# A nanobody against a bacterial nucleotidyltransferase domain

The starting design was a nanobody that sat with all three CDR loops against its target, a bacterial nucleotidyltransferase domain-containing protein. All the complexes described here were computer models, and the binding outcomes were predicted from them, not measured.

Target sequence: MYGLLDKDLEYILKGLSKFLQIEKALIFGSRAIGNYKKGSDIDLTIVGSEINDNILRELYDYLNEVCPIPYFFDLLHYENISNEKLKKHIDDYGKIIYNR

Starting nanobody: QVQLVESGGGLVQPGGSLRLSCAASGFIRRRPFMNWVRQPPGKGLEWVSGIISSGAFTTYADSVEGRFTIIRDNDKKMVYLQMTSLKTEDTAVYYCAKDKFGTGTSSNDPDAYDSEGQGTQVTVSS

Numbering runs sequentially along each chain and follows no antibody scheme. In CDR1, the binder's Arg29 and Arg31 formed salt bridges with target Glu65 and Asp41, respectively. In CDR2, Ser53 and Ser54 hydrogen-bonded to target Asp41 and Asp43, flanked by packing from Ile52 and Phe57. CDR3 laid Phe101 against a target helix and made backbone hydrogen bonds to target His77, Ser82 and Asn83.

## CDR1 and the neighbouring face of CDR2

The first trial put isoleucine in place of the binder's Phe33, and predicted affinity rose. The phenylalanine, at the end of CDR1, had rested on target Leu86, whereas isoleucine met Leu76 on a target strand. Elsewhere, binder Thr59 gained a hydrogen bond to target Asn83, and binder Arg29 stopped packing against target Glu65. The smaller, branched hydrophobe may have let the surfaces settle together more comfortably. This variant became the running best.

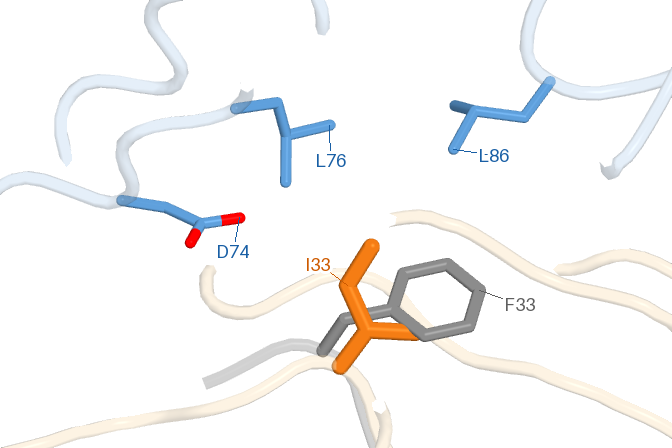
Isoleucine in place of Phe33, with the old side chain gray, the new one orange, and target Asp74, Leu76 and Leu86 blue. Each close-up shows one of several predicted models, with close polar atoms joined by dashes; the text follows the consensus of the predictions, so the two can differ.

With lysine in place of the binder's Arg29, predicted binding was weaker. The salt bridge to target Glu65 disappeared, while binder Lys29 and Arg30 picked up backbone hydrogen bonds with target Tyr60. Lysine preserved the charge, so its shorter reach or a shift in the loop may have been responsible. Arg29 stayed.

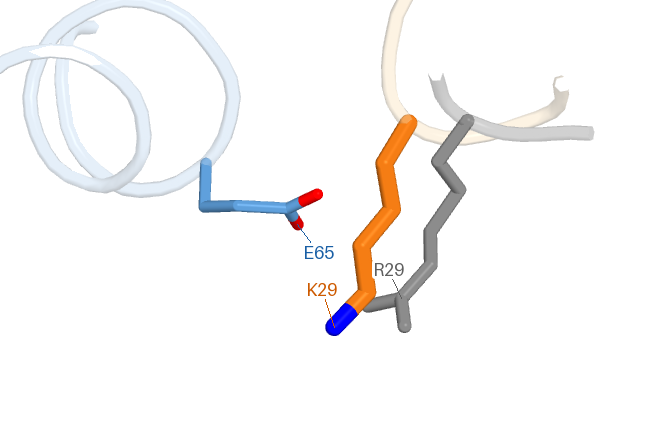
Lysine in place of Arg29, shown with target Glu65.

Arginine in place of the binder's Phe57 was predicted to destabilize the complex severely and was dropped. This CDR2 ring had lain across Lys85, Leu86 and His89 of a target helix. The variant could not be placed reliably, so its contacts were unknown, but exchanging an aromatic surface for a positive charge beside a lysine was a plausible cause.

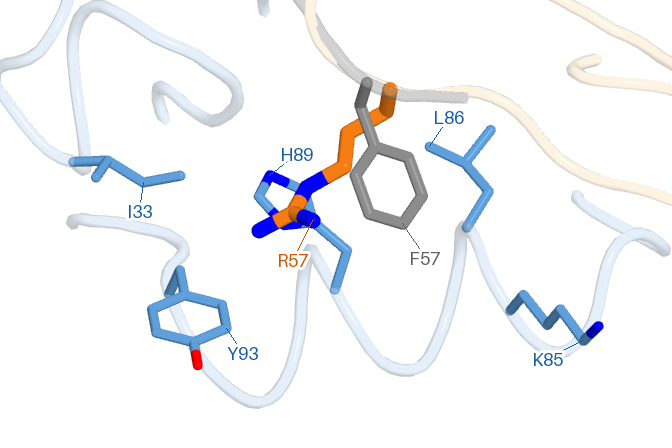
Arginine in place of Phe57, shown with target Ile33, Lys85, Leu86, His89 and Tyr93.

Isoleucine in place of the binder's Arg30 underperformed badly in silico. The arginine had leaned on target Tyr60, despite lying near the like charge of target Arg57. Removing that repulsion might have seemed helpful, yet no trustworthy pose emerged. Perhaps a β-branched residue distorted CDR1 or could not reproduce the tyrosine contact. The running best kept its arginine.

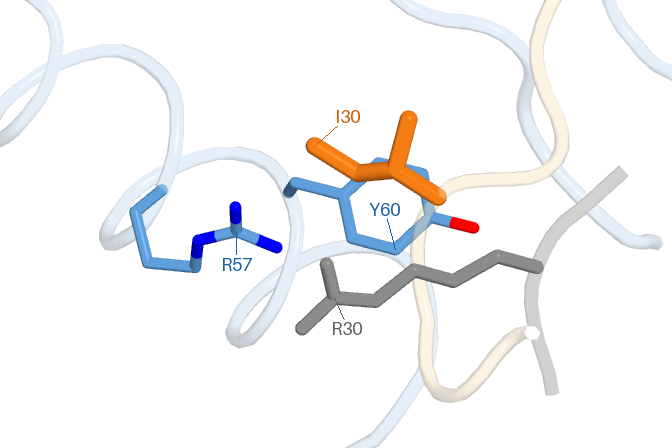
Isoleucine in place of Arg30, with the variant laid onto the earlier design's pose beside target Arg57 and Tyr60.

## Side-chain size within the loops

The design with glycine in place of the binder's Ala56 was predicted to bind better. Alanine had packed against target Gly29 and Ser30, while glycine only grazed target Ser30 and Ile33, and binder Ile52 lost a contact with target Leu86. Reduced packing did not explain the gain, though glycine may have relieved crowding or eased the CDR2 turn. The mutation was carried forward alongside binder Ile33.

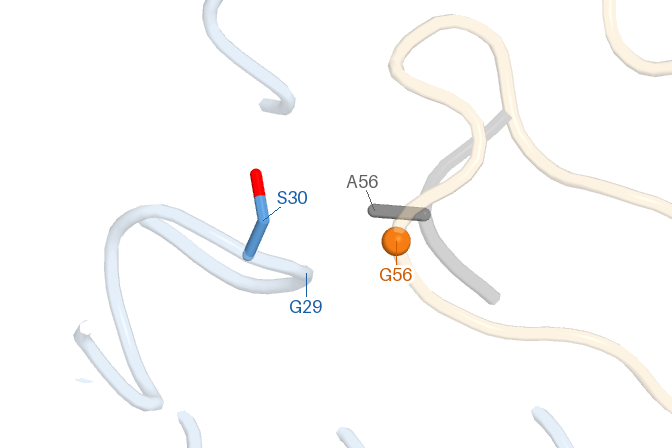
Glycine in place of Ala56, shown with target Gly29 and Ser30.

Glycine in place of the binder's Pro32 was predicted to stabilize the complex, and it joined the running best. The proline had made no consistent contact, and glycine merely brushed target Asp74. So faint a touch suggested a backbone effect: without the proline ring, CDR1 may have positioned the neighbouring side chains more easily.

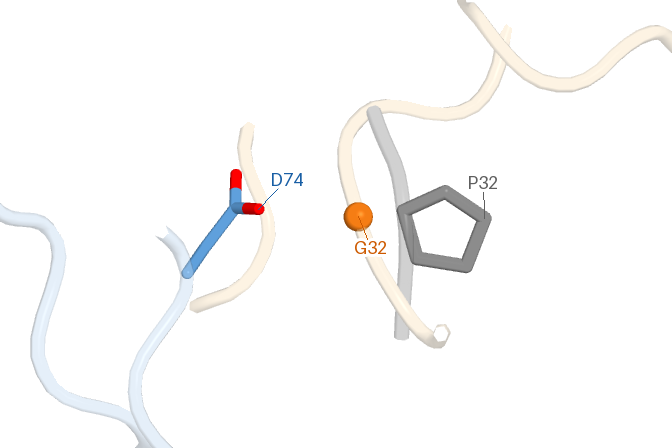
Glycine in place of Pro32, shown with target Asp74.

When lysine was put in place of the binder's Gly56, predicted affinity fell. Where glycine had hardly met the surface, lysine packed against target Ser30 and brought its charge near target Lys37. Binder Ser53 lost a backbone hydrogen bond with target Asp43, and binder Ser54 lost its bond to target Ser30. A new salt bridge from binder Arg29 to target Asp61 did not make up the difference. Bulk and repulsion probably disturbed the turn, and Gly56 was retained.

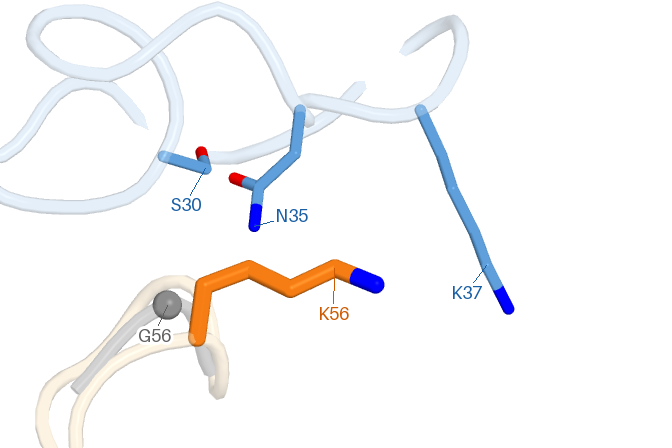
Lysine in place of Gly56, shown with target Ser30, Asn35 and Lys37.

## The CDR1 arginines

Glutamate in place of the binder's Arg31 left predicted binding essentially unchanged. Arginine had packed against target Asp41 and Phe72 and formed a salt bridge with the aspartate, whereas glutamate found no regular partner. The contacts did not explain this tolerance of a charge reversal, although salt bridges often do little more than repay the cost of shedding water. The mutation was not kept.

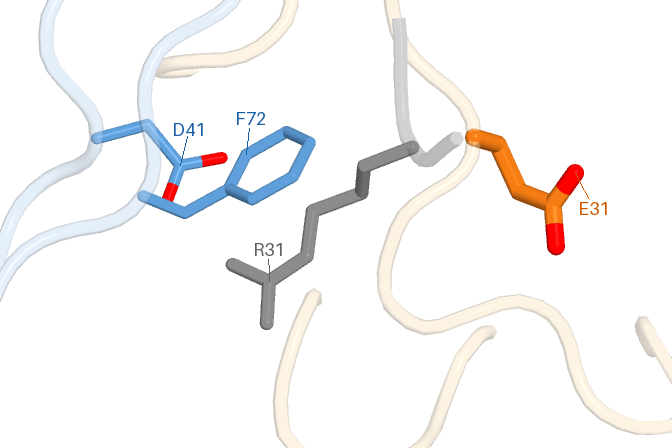
Glutamate in place of Arg31, shown with target Asp41 and Phe72.

Valine in place of the binder's Arg29 roughly matched the running best in silico and did not displace it. By this stage the arginine only skimmed target Glu65, and valine made no persistent contact. The original salt bridge thus appeared dispensable in this background, so the earlier lysine result could not be read as a general need for arginine.

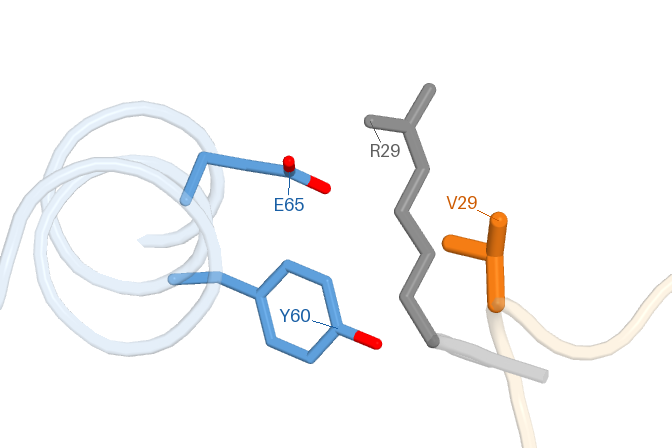
Valine in place of Arg29, shown with target Tyr60 and Glu65.

## Polar groups around the interface

With serine in place of the binder's Thr59, just beyond CDR2, predicted affinity held steady. Both residues hydrogen-bonded to target Asn83 and lay against target Lys85. Their shared hydroxyl seemed sufficient, with threonine's methyl group adding little. The running best stayed as it was.

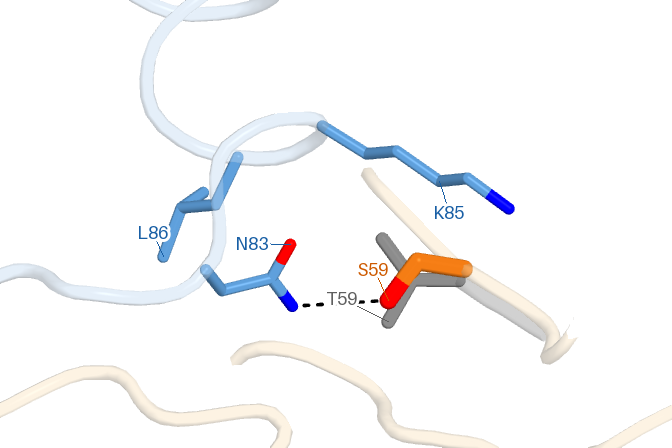
Serine in place of Thr59, shown with target Asn83, Lys85 and Leu86.

A variant with serine in place of the binder's Arg31 was predicted to bind about as well as the running best, and was set aside. It exchanged the contacts with target Asp41 and Phe72 for a hydrogen bond to target Tyr60. Together with the glutamate trial, this suggested that the position needed neither length nor positive charge.

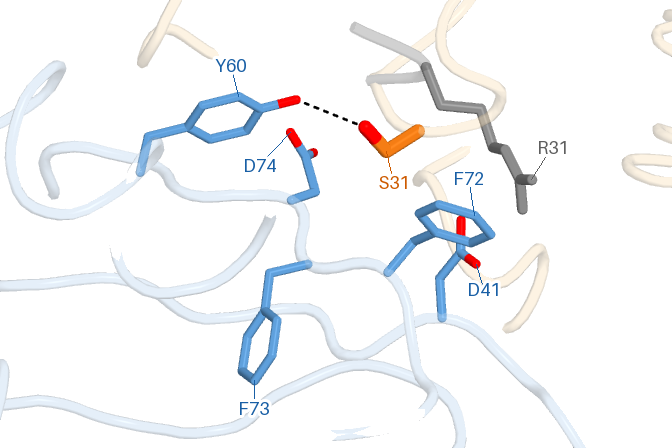
Serine in place of Arg31, shown with target Asp41, Tyr60, Phe72, Phe73 and Asp74.

Tyrosine in place of the binder's Phe57 made no appreciable difference to predicted binding. The ring still covered target Lys85, Leu86 and His89, and its hydroxyl added a hydrogen bond to the backbone of that lysine. Binder Arg29 also regained packing with target Glu65. Read beside the arginine result at position 57, this pointed to the aromatic ring as the useful feature. Phe57 remained.

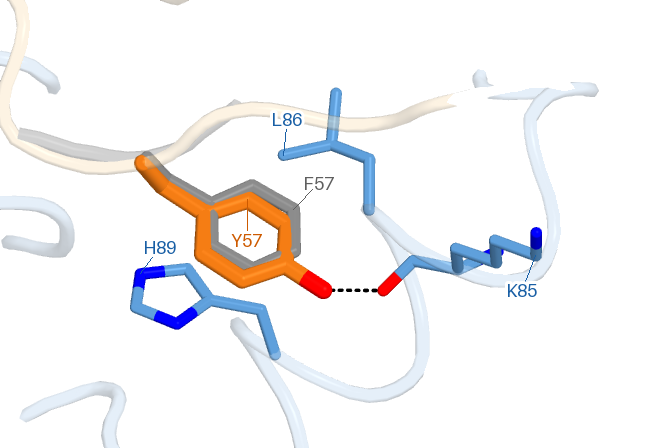
Tyrosine in place of Phe57, shown with target Lys85, Leu86 and His89.

Aspartate in place of the binder's Asn108 was neutral in silico and was not adopted. Neither side chain engaged the target consistently, so this part of CDR3 presumably lay too far away for the added charge to matter.

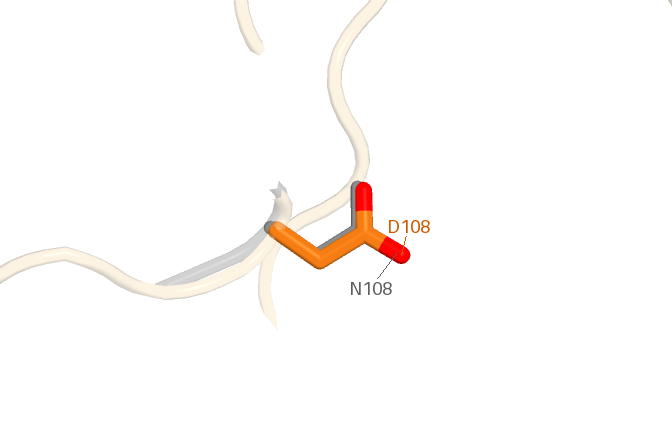
Aspartate in place of Asn108, with no target residue near enough to be drawn.

## Facing the target's strands

Lysine in place of the binder's Ser54 gave weaker predicted binding. Serine had hydrogen-bonded to target Ser30 and Asp43, made a backbone bond with the latter, and packed against target Asp41. Lysine scarcely reached that Asp41, and neighbouring binder Ser53 lost its hold on target Asp41, Asp43 and Asp74. In CDR1, Arg30 gained packing with target Arg57 and a salt bridge to target Asp61, and Arg31 gained a backbone bond with target Tyr60, but these did not compensate. The acidic patch apparently suited a small, well-placed hydroxyl more than a long cation, and Ser54 was kept.

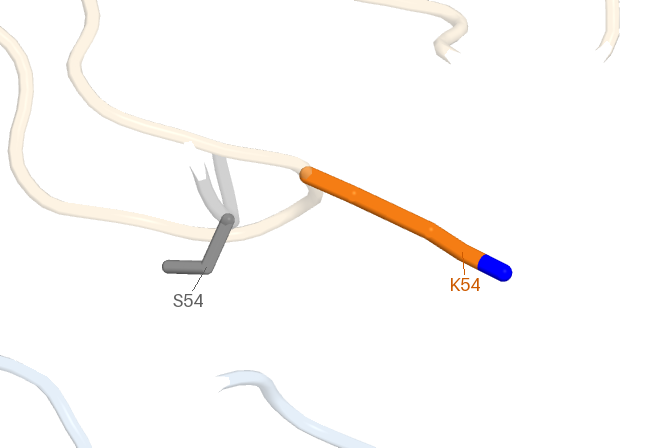
Lysine in place of Ser54, with the old binder laid onto the new pose and no target residue near enough to be drawn.

Phenylalanine in place of the binder's Ile33 reversed the first mutation, and predicted affinity fell sharply. Packing moved from target Leu76 back to Leu86, and the hydrogen bond between binder Thr59 and target Asn83 vanished. The loss was more pronounced than the original gain, perhaps because binder Gly32 and Gly56 favored a fit with less room for the ring. Isoleucine stayed.

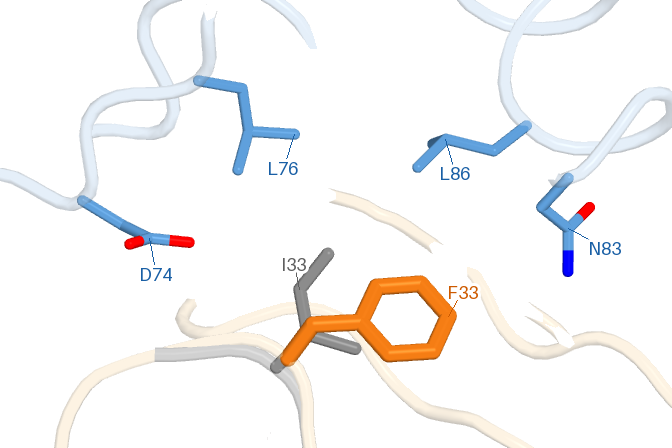
Phenylalanine in place of Ile33, shown with target Asp74, Leu76, Asn83 and Leu86.

With tryptophan in place of its Ile52, the nanobody was predicted to bind far worse, and the mutation was discarded. Isoleucine had nestled against target Phe28 and Asp43. The variant settled into no dependable arrangement, so new contacts could not be assigned, but the indole was probably too large for that space.

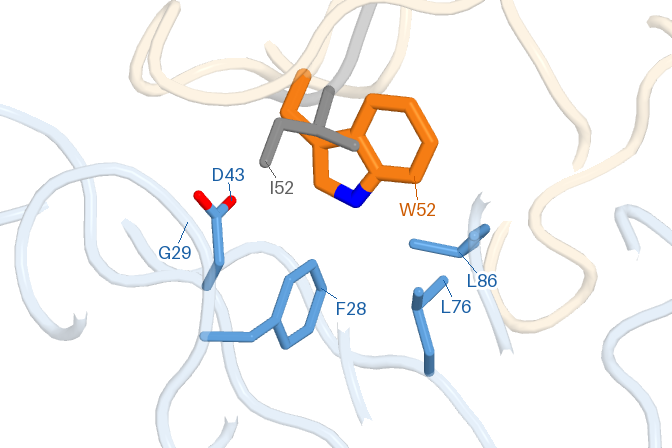
Tryptophan in place of Ile52, shown with target Phe28, Gly29, Asp43, Leu76 and Leu86.

## The whole interface

The best design overall carried glycine in place of Pro32, isoleucine in place of Phe33 and glycine in place of Ala56. It far outperformed the start in silico, and its interface was modelled with confidence.

Final nanobody: QVQLVESGGGLVQPGGSLRLSCAASGFIRRRGIMNWVRQPPGKGLEWVSGIISSGGFTTYADSVEGRFTIIRDNDKKMVYLQMTSLKTEDTAVYYCAKDKFGTGTSSNDPDAYDSEGQGTQVTVSS

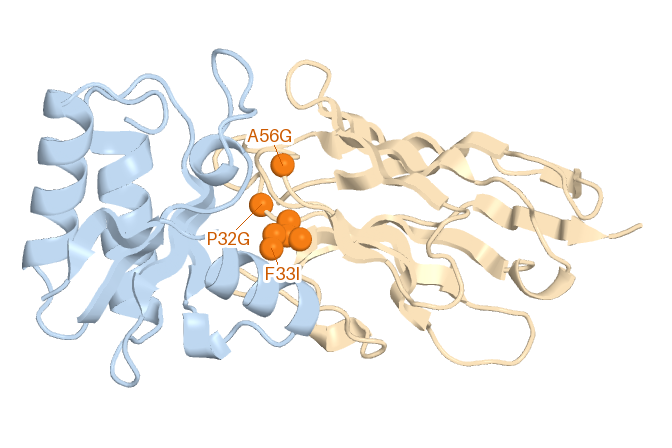
The whole final complex, with the target pale blue, the binder pale orange and the side chains that differ from the start as orange spheres.

For this target, the predictions favored branched aliphatic residues at binder positions 33 and 52, against target Leu76 and Phe28, and an aromatic ring at 57, over target Lys85, Leu86 and His89. They favored serine at binder position 54, working beside Ser53 on the target's aspartates, and glycine at 32 and 56. Either serine or threonine served at 59. Binder Arg30 was worth keeping on the evidence of one substitution, while positions 31 and 108 were tolerant and 29 gave mixed results.

Other contacts persisted but were never tested: binder Phe101 on target Leu56, Arg57 and Tyr60, the CDR3 backbone hydrogen bonds, and the salt bridges from binder Asp62 and Glu65 to target Lys85. The changes to avoid in the binder, by these predictions, were large aromatics at 33 or 52, isoleucine at 30, and long, positively charged side chains at 54, 56 or 57, even where acidic target residues lay nearby.